A nanobody against a Phaeodactylibacter DUF2807 protein

The surface this nanobody covers is a set of beta strands and adjoining loops on a DUF2807 domain-containing protein from Phaeodactylibacter sp. It mixes exposed tyrosines and aliphatic side chains with charged groups, including several glutamates. All structures and outcomes here come from computation, not experiment.

Target sequence: MKTHAFWIKASFLLLGCFLFSFPTFAQWTAGNGNVIEQSREVASFDIIKAQSGINLYLTQGSQPALTVRADENLMDKIVTKVEGNTLYLDIKGSIRKSKALDVLVTLKDLKELYASGGSDVYAEEGLKLEELKLFCSGGSDTRLKIEAGRLECKTSGGSDAILSGTVNTLMVESSGGSDFNGKKLEAVNCKIQTSGASDVWVHATGEIEMDASGASDIHHTGGAKVVSSRSSGGSDIHAN

Starting nanobody: EVQLVESGGGLVQAGGSLRLSCVASGINSSLSPRAWYRQPPGNERDWVATIVYGKIFYADSVKGRFTVSRDNAKNTLYLQMNSLEPEDTATYYCWDYANPIWGQGTLVTVSS

Structure prediction before any mutation:
Amino acid sequence: MKTHAFWIKASFLLLGCFLFSFPTFAQWTAGNGNVIEQSREVASFDIIKAQSGINLYLTQGSQPALTVRADENLMDKIVTKVEGNTLYLDIKGSIRKSKALDVLVTLKDLKELYASGGSDVYAEEGLKLEELKLFCSGGSDTRLKIEAGRLECKTSGGSDAILSGTVNTLMVESSGGSDFNGKKLEAVNCKIQTSGASDVWVHATGEIEMDASGASDIHHTGGAKVVSSRSSGGSDIHAN
Amino acid sequence: EVQLVESGGGLVQAGGSLRLSCVASGINSSLSPRAWYRQPPGNERDWVATIVYGKIFYADSVKGRFTVSRDNAKNTLYLQMNSLEPEDTATYYCWDYANPIWGQGTLVTVSS
């Protein structure tokens, strides 16, 4: 029944322009199982915010590009817009099930990456960046190969990060039941803060500062000079 | 300079098989995500399959009949096409998501 559309159409004729009000539709949609790929134009960006369970595949290339791989009837629900320097990846409304919900992004540079709402990120070919701030929350997992001067990574809410490559300065903050796996990430200087039931593995060769609390553990290798080391509660800090 | 060169197309009877190759040059990573697309005569270019970080995805129309593989040492992407149907007749293209260029393609004709 479309009583709202009927009523509002009549009202807006008096204002000299048409303003349409549509009735509320059901918020959920099930994917039709017919997976396709759709290219989309994107402006330049260096910040990505991904949420709502989107699987994000990042590749570094010569110009920004974006491809959505999803059930055909879900394409209009998948938001891929740039505002300012930020690429927003999200779902409009609710999706009950999908065969695919993937976004492949080619980027030139990246300064900040936010993954939330079960949105997983894959950048296993590697990114070469000056610096990166990485935020993982809400059960969102990230697998990233990186070369950077500075990397700051915050994980929370059962979100895990698996990082490899090389960085000069690494800052890690892990909380909740989230973990940071940097066993294959060669770092020079590290600063690590852990709490809750979060575990962190790092490899550091220069200097390391560590603060573990709750039931969290820090594991470090690489022979770095320990500048400060604090553990409290049931937490432990392990060398080697 | 980046180049993608497709080969292995030809004329084949329905039910037959072909193996397509795509050699990439000027790309310094053999792990970049890649895809096969095809353009049937008089139609739009359709997605066939994608390989991204060890995962392979297929369009429903080719699933079970086509297989993607890659040889990273040779920077070569393969498409093994079995049980070919006349509807598979198209020019086949490969695609590199990091360097979005098209090659000239390779023509596959499947006769009844």

Residues are numbered sequentially along each chain, not by an antibody scheme. At the start, binder Tyr37, Trp47, Thr50 and Tyr97 hydrogen-bond to target Glu37, while the binding loops CDR1 and CDR2 reach the target segment from Tyr122 to Glu125. Each mutant is made from, and compared with, the best design so far, called the working design.

Against the target, the S29R and L31N mutant is predicted to perform better than the starting design. In CDR1, Ser29 hydrogen-bonds to target Glu125, whereas Arg29 bonds to its backbone and brings a complementary positive charge. Binder residue 31 only grazes Glu125 before and after. Arginine is the likelier contributor, though the pair is not separated. Both substitutions are kept.

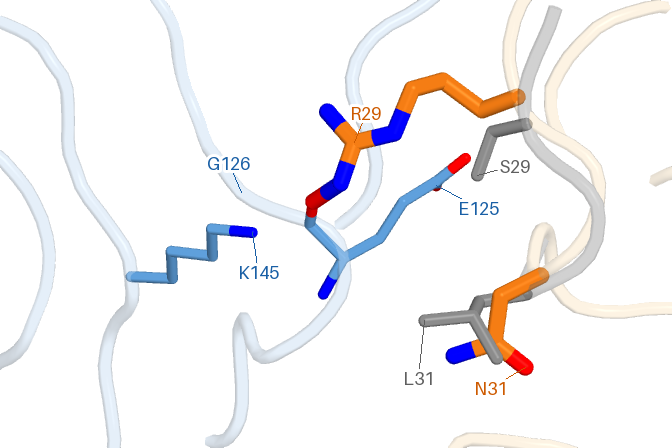
S29R and L31N, with old side chains in gray, new ones in orange, and target Glu125, Gly126 and Lys145 in blue. Dashes in these pictures mark polar contacts in a single prediction; a bond that most other predictions lack is treated as absent in the text.

Incorporating K55R is expected to boost affinity. In CDR2, Lys55 hydrogen-bonds to target Tyr57. Arg55 instead lies against target Tyr57 and Tyr122 and forms a salt bridge with Glu124. Its flat, charged tip suits aromatic rings beside an acid, apparently outweighing repulsion from nearby target Arg143. K55R joins the working design.

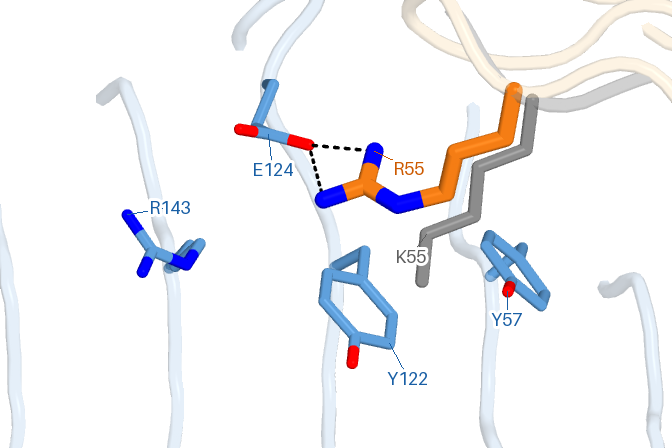
K55R beside target Tyr57, Tyr122, Glu124 and Arg143.

Were the binder to take on Y53N, the predicted result would be a large loss of binding. Tyr53, in CDR2, rests along target residues 122 to 125 and hydrogen-bonds to the backbone of target Leu58. Asparagine keeps only the Glu125 contact, probably being too short to fill the site, and binder Arg55 loses its packing against target Tyr57.

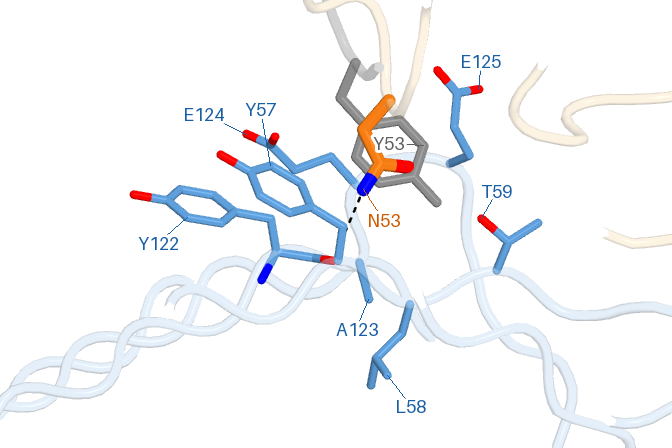
Y53N with target Leu58 and Tyr122 through Glu125.

If the binder receives R29N and R55K, it is expected to bind much less strongly. Asn29 still hydrogen-bonds to target Glu125, but lacks the salt bridge that Arg29 makes there in this comparison, and its bonds to the backbone of target Gln60 and Gly126. Lys55 trades aromatic packing and the Glu124 salt bridge for a hydrogen bond to target Tyr122. Either loss could contribute.

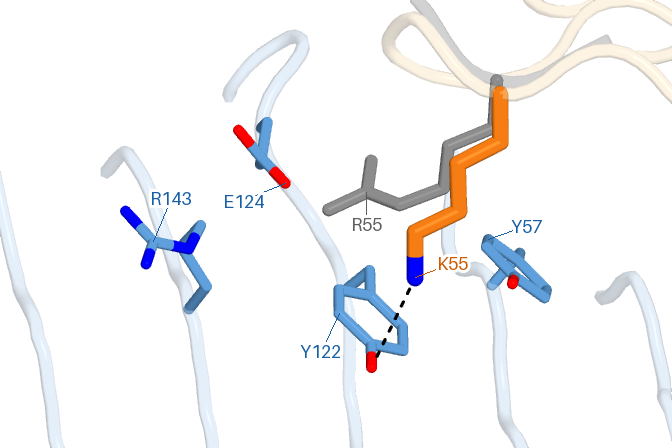
R55K with target Tyr57, Tyr122, Glu124 and Arg143.

When S32T and R55K are modeled, the complex is about as stable as before. In CDR1, Thr32 packs against target Glu125 where serine made a backbone hydrogen bond. Lys55 gives up target Tyr122 and Glu124 but holds Tyr57, and binder Arg29 gains a hydrogen bond to target Thr59. Lysine is thus tolerated in this company, perhaps through compensation. The working design stays unchanged.

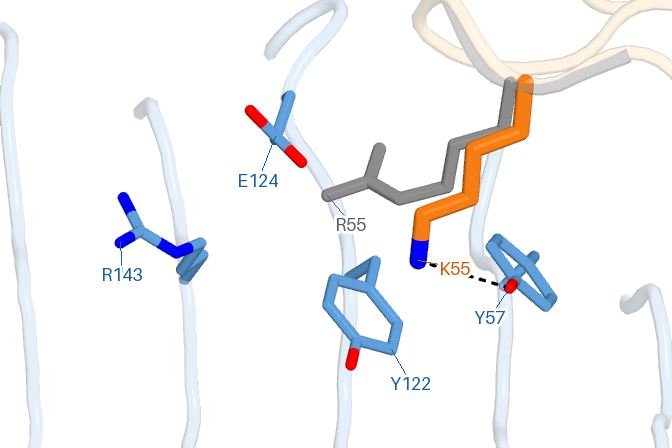
R55K near target Tyr57, Tyr122, Glu124 and Arg143.

T50S with R55N is predicted to be highly detrimental relative to the working design. These CDR2 substitutions alter the threonine that bonds to target Glu37 and remove the arginine that pairs with target Glu124. The mutant cannot be placed reliably on the target, so its contacts are unknown and neither change can be singled out.

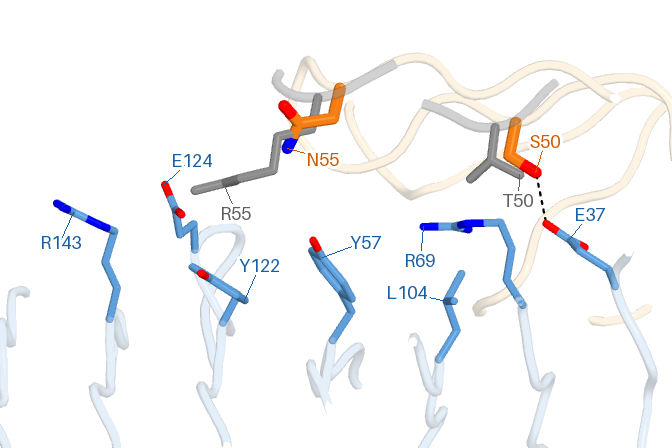
T50S and R55N with target Glu37, Tyr57, Tyr122 and Glu124.

The Y53H mutant performs far worse than the working design in the predictions. Histidine keeps most of tyrosine's neighbors, including the bond to the target's Leu58 backbone, and adds hydrogen bonds. It loses target Glu124, while binder Arg29 loses its packing and salt bridge with target Glu125. Those losses may matter, but the contacts do not fully explain so large a drop.

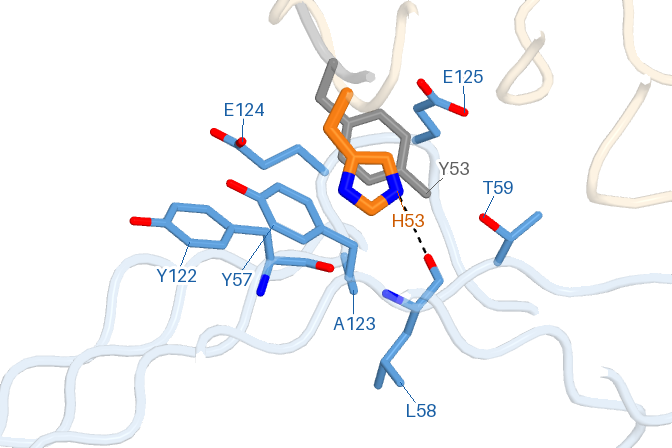
Y53H with target Tyr57, Leu58 and Tyr122 through Glu125.

Incorporating R55W is expected to reduce affinity sharply. Tryptophan might seem a natural partner for target Tyr57 and Tyr122, yet it settles into no lasting contact. It also has no charge to offer target Glu124, so a large flat surface alone seems insufficient here.

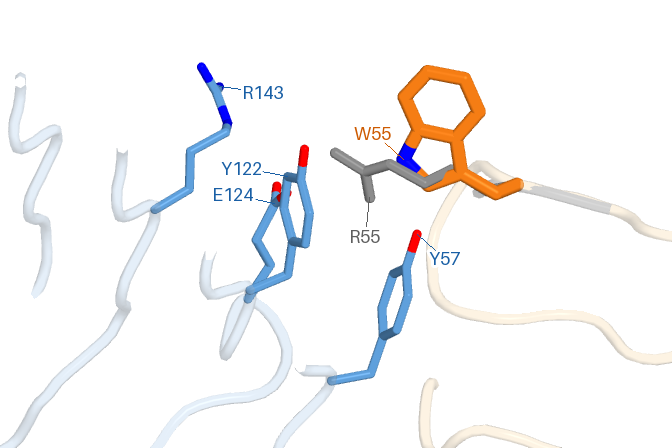
R55W beside target Tyr57, Tyr122, Glu124 and Arg143.

Were the binder to take on F57L, modeled binding would fall steeply. Phe57, in CDR2, lies against target Arg69. Leucine touches that residue too and adds target Val35, so the contacts alone do not explain the result. One possibility is that the arginine favors an aromatic face, a cation-pi attraction that leucine cannot supply.

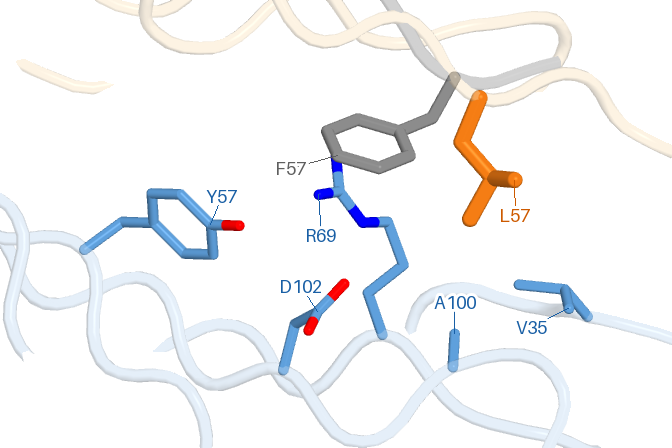
F57L with target Val35, Tyr57, Arg69 and Asp102.

If the binder carries R29N and P100G, it is predicted to bind far less strongly. Asn29 again forfeits the salt bridge to target Glu125 and the backbone bonds to Gln60 and Gly126. In CDR3, Pro100 only brushes target Ser62 and Gln63, and glycine makes no persistent contact. R29N is now common to two poor mutants, which casts suspicion on it, though glycine may also loosen its loop.

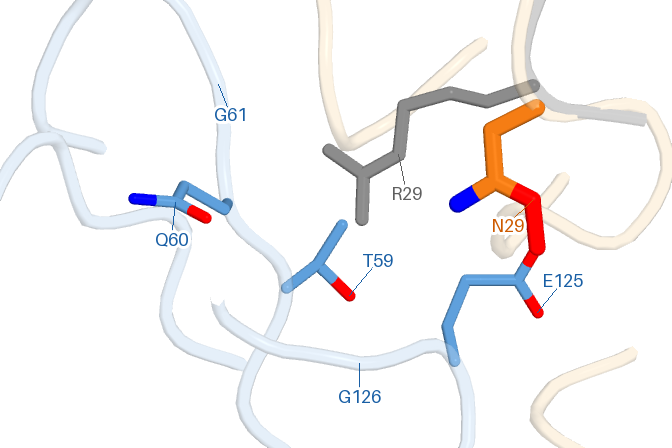
R29N with target Gln60, Glu125 and Gly126.

When F57D is modeled, the complex is strongly destabilized. Aspartate replaces packing against target Arg69 with a salt bridge, but sits near the like charge of target Asp102. Binder Arg55 also loses its tyrosine packing and its bridge to target Glu124. A new charge pair apparently cannot repay these costs, and as with leucine, the aromatic ring is gone.

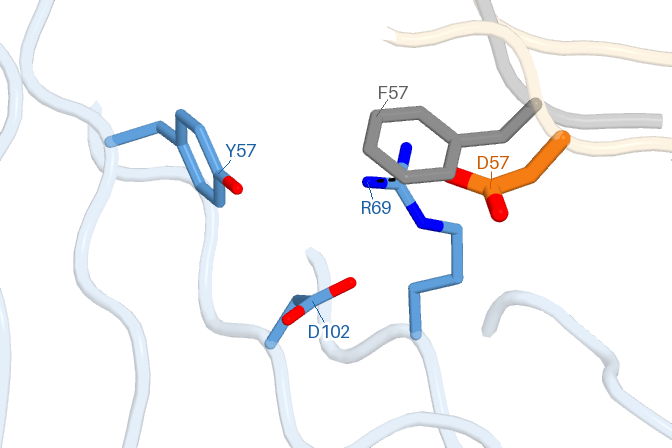
F57D with target Tyr57, Arg69 and Asp102.

P100L is predicted to be beneficial for binding relative to the working design. Where proline skims target Ser62 and Gln63, leucine packs against Gln63, Ala65 and Thr106. Binder Pro33 also gains contact with target Leu104. The longer nonpolar side chain probably covers surface that proline leaves open. P100L is carried forward.

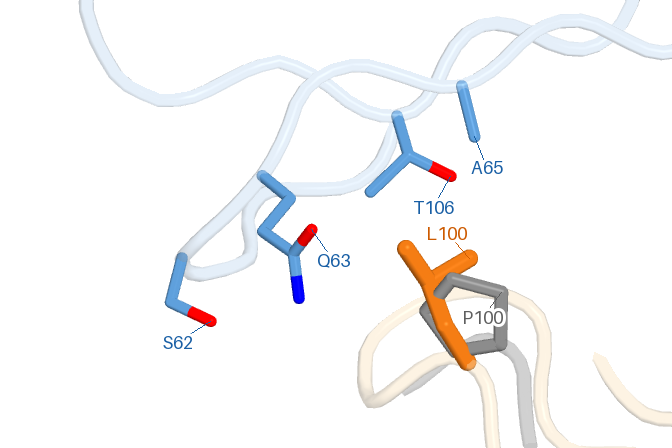
P100L with target Ser62, Gln63, Ala65 and Thr106.

Against the target, the Y53R and R55G mutant is computed to perform far worse than the working design. It removes both binder side chains that rest on target Tyr122, along with the bond to the Leu58 backbone and the Glu124 salt bridge. No trustworthy bound arrangement emerges, so new contacts cannot be described.

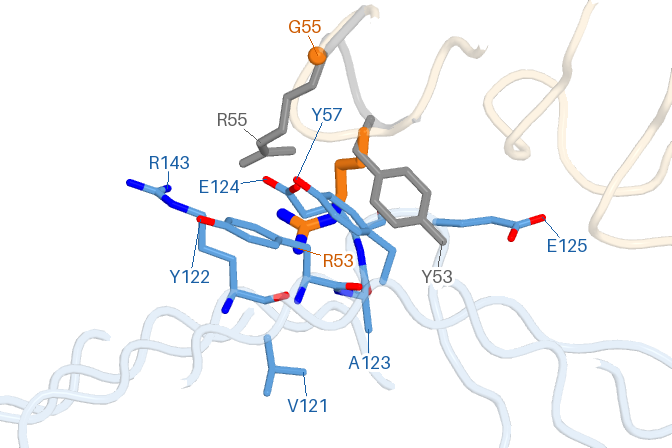
Y53R and R55G, overlaid on the working design's pose, with target Tyr57, Tyr122 and Glu124.

Incorporating Y53R alone is expected to reduce affinity greatly. The binder's placement is again uncertain, even with Arg55 retained. Target Glu124 and Glu125 might seem to invite a positive charge, but the results with asparagine, histidine and arginine together suggest that this site depends on tyrosine's shape and reach.

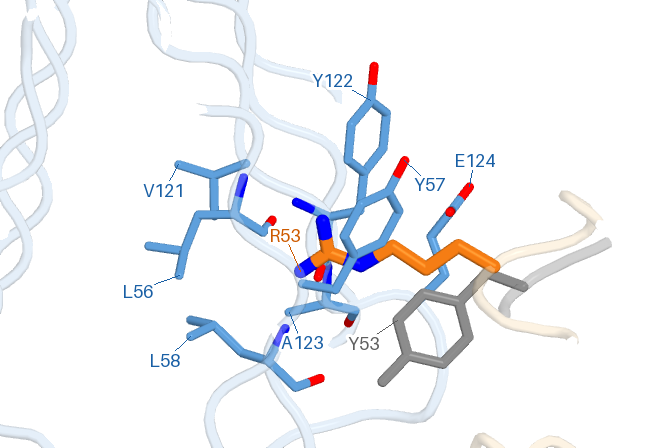
Y53R, overlaid on the working design's pose, with target Leu58, Tyr122, Ala123 and Glu124.

Were the binder to take on R29L and S32N, the prediction is a large loss of binding. Leu29 scarcely reaches target Glu125 and cannot reproduce arginine's salt bridge or its bond to the Gly126 backbone. Asn32 makes only glancing contact with target Thr59 and Glu125, little more than serine does. Losing Arg29 is the likelier cause, although it is not tested alone.

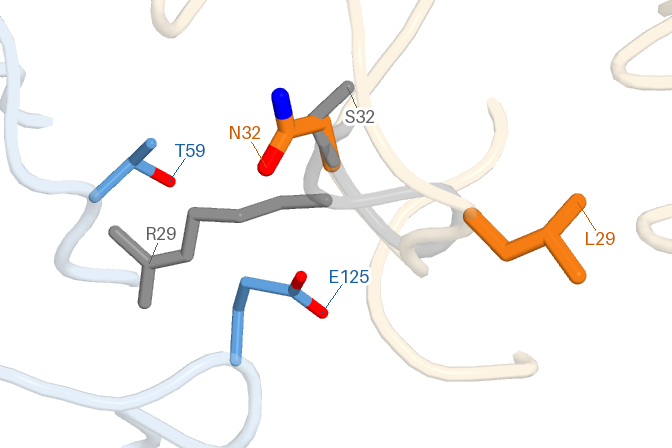
R29L and S32N, with the earlier binder overlaid on the mutant's pose, near target Thr59 and Glu125.

The best design overall carries S29R, L31N, K55R and P100L. It is predicted to bind far better than the start, and its interface is modeled with confidence.

Final nanobody: EVQLVESGGGLVQAGGSLRLSCVASGINRSNSPRAWYRQPPGNERDWVATIVYGRIFYADSVKGRFTVSRDNAKNTLYLQMNSLEPEDTATYYCWDYANLIWGQGTLVTVSS

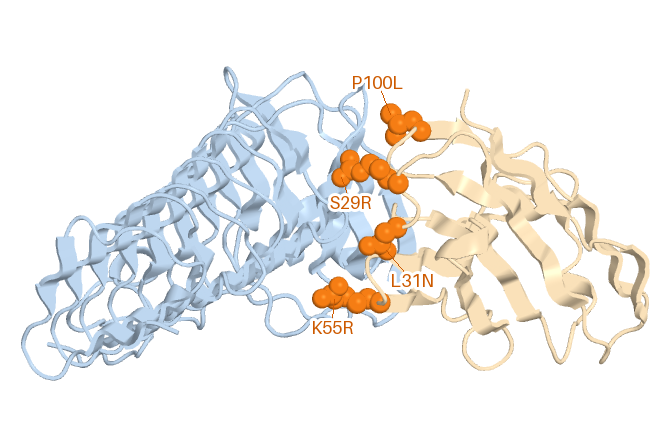
The final complex, with the target pale blue, the binder pale orange, and the S29R, L31N, K55R and P100L side chains as orange spheres.

The predictions favor a binder that keeps Tyr53 along target residues 122 to 125 and Phe57 against target Arg69. They favor arginine at binder positions 29 and 55, paired with target Glu125 and Glu124 respectively, although Lys55 is tolerated alongside Thr32. At binder position 100 they favor leucine, reaching target Ala65 and Thr106. Binder Tyr37, Trp47, Thr50 and Tyr97 still hydrogen-bond to target Glu37 and look worth preserving, though none is varied alone. The predictions argue against smaller or charged replacements for Tyr53 and Phe57, against trading either arginine for a neutral side chain, and against adding a charge without checking all its neighbors.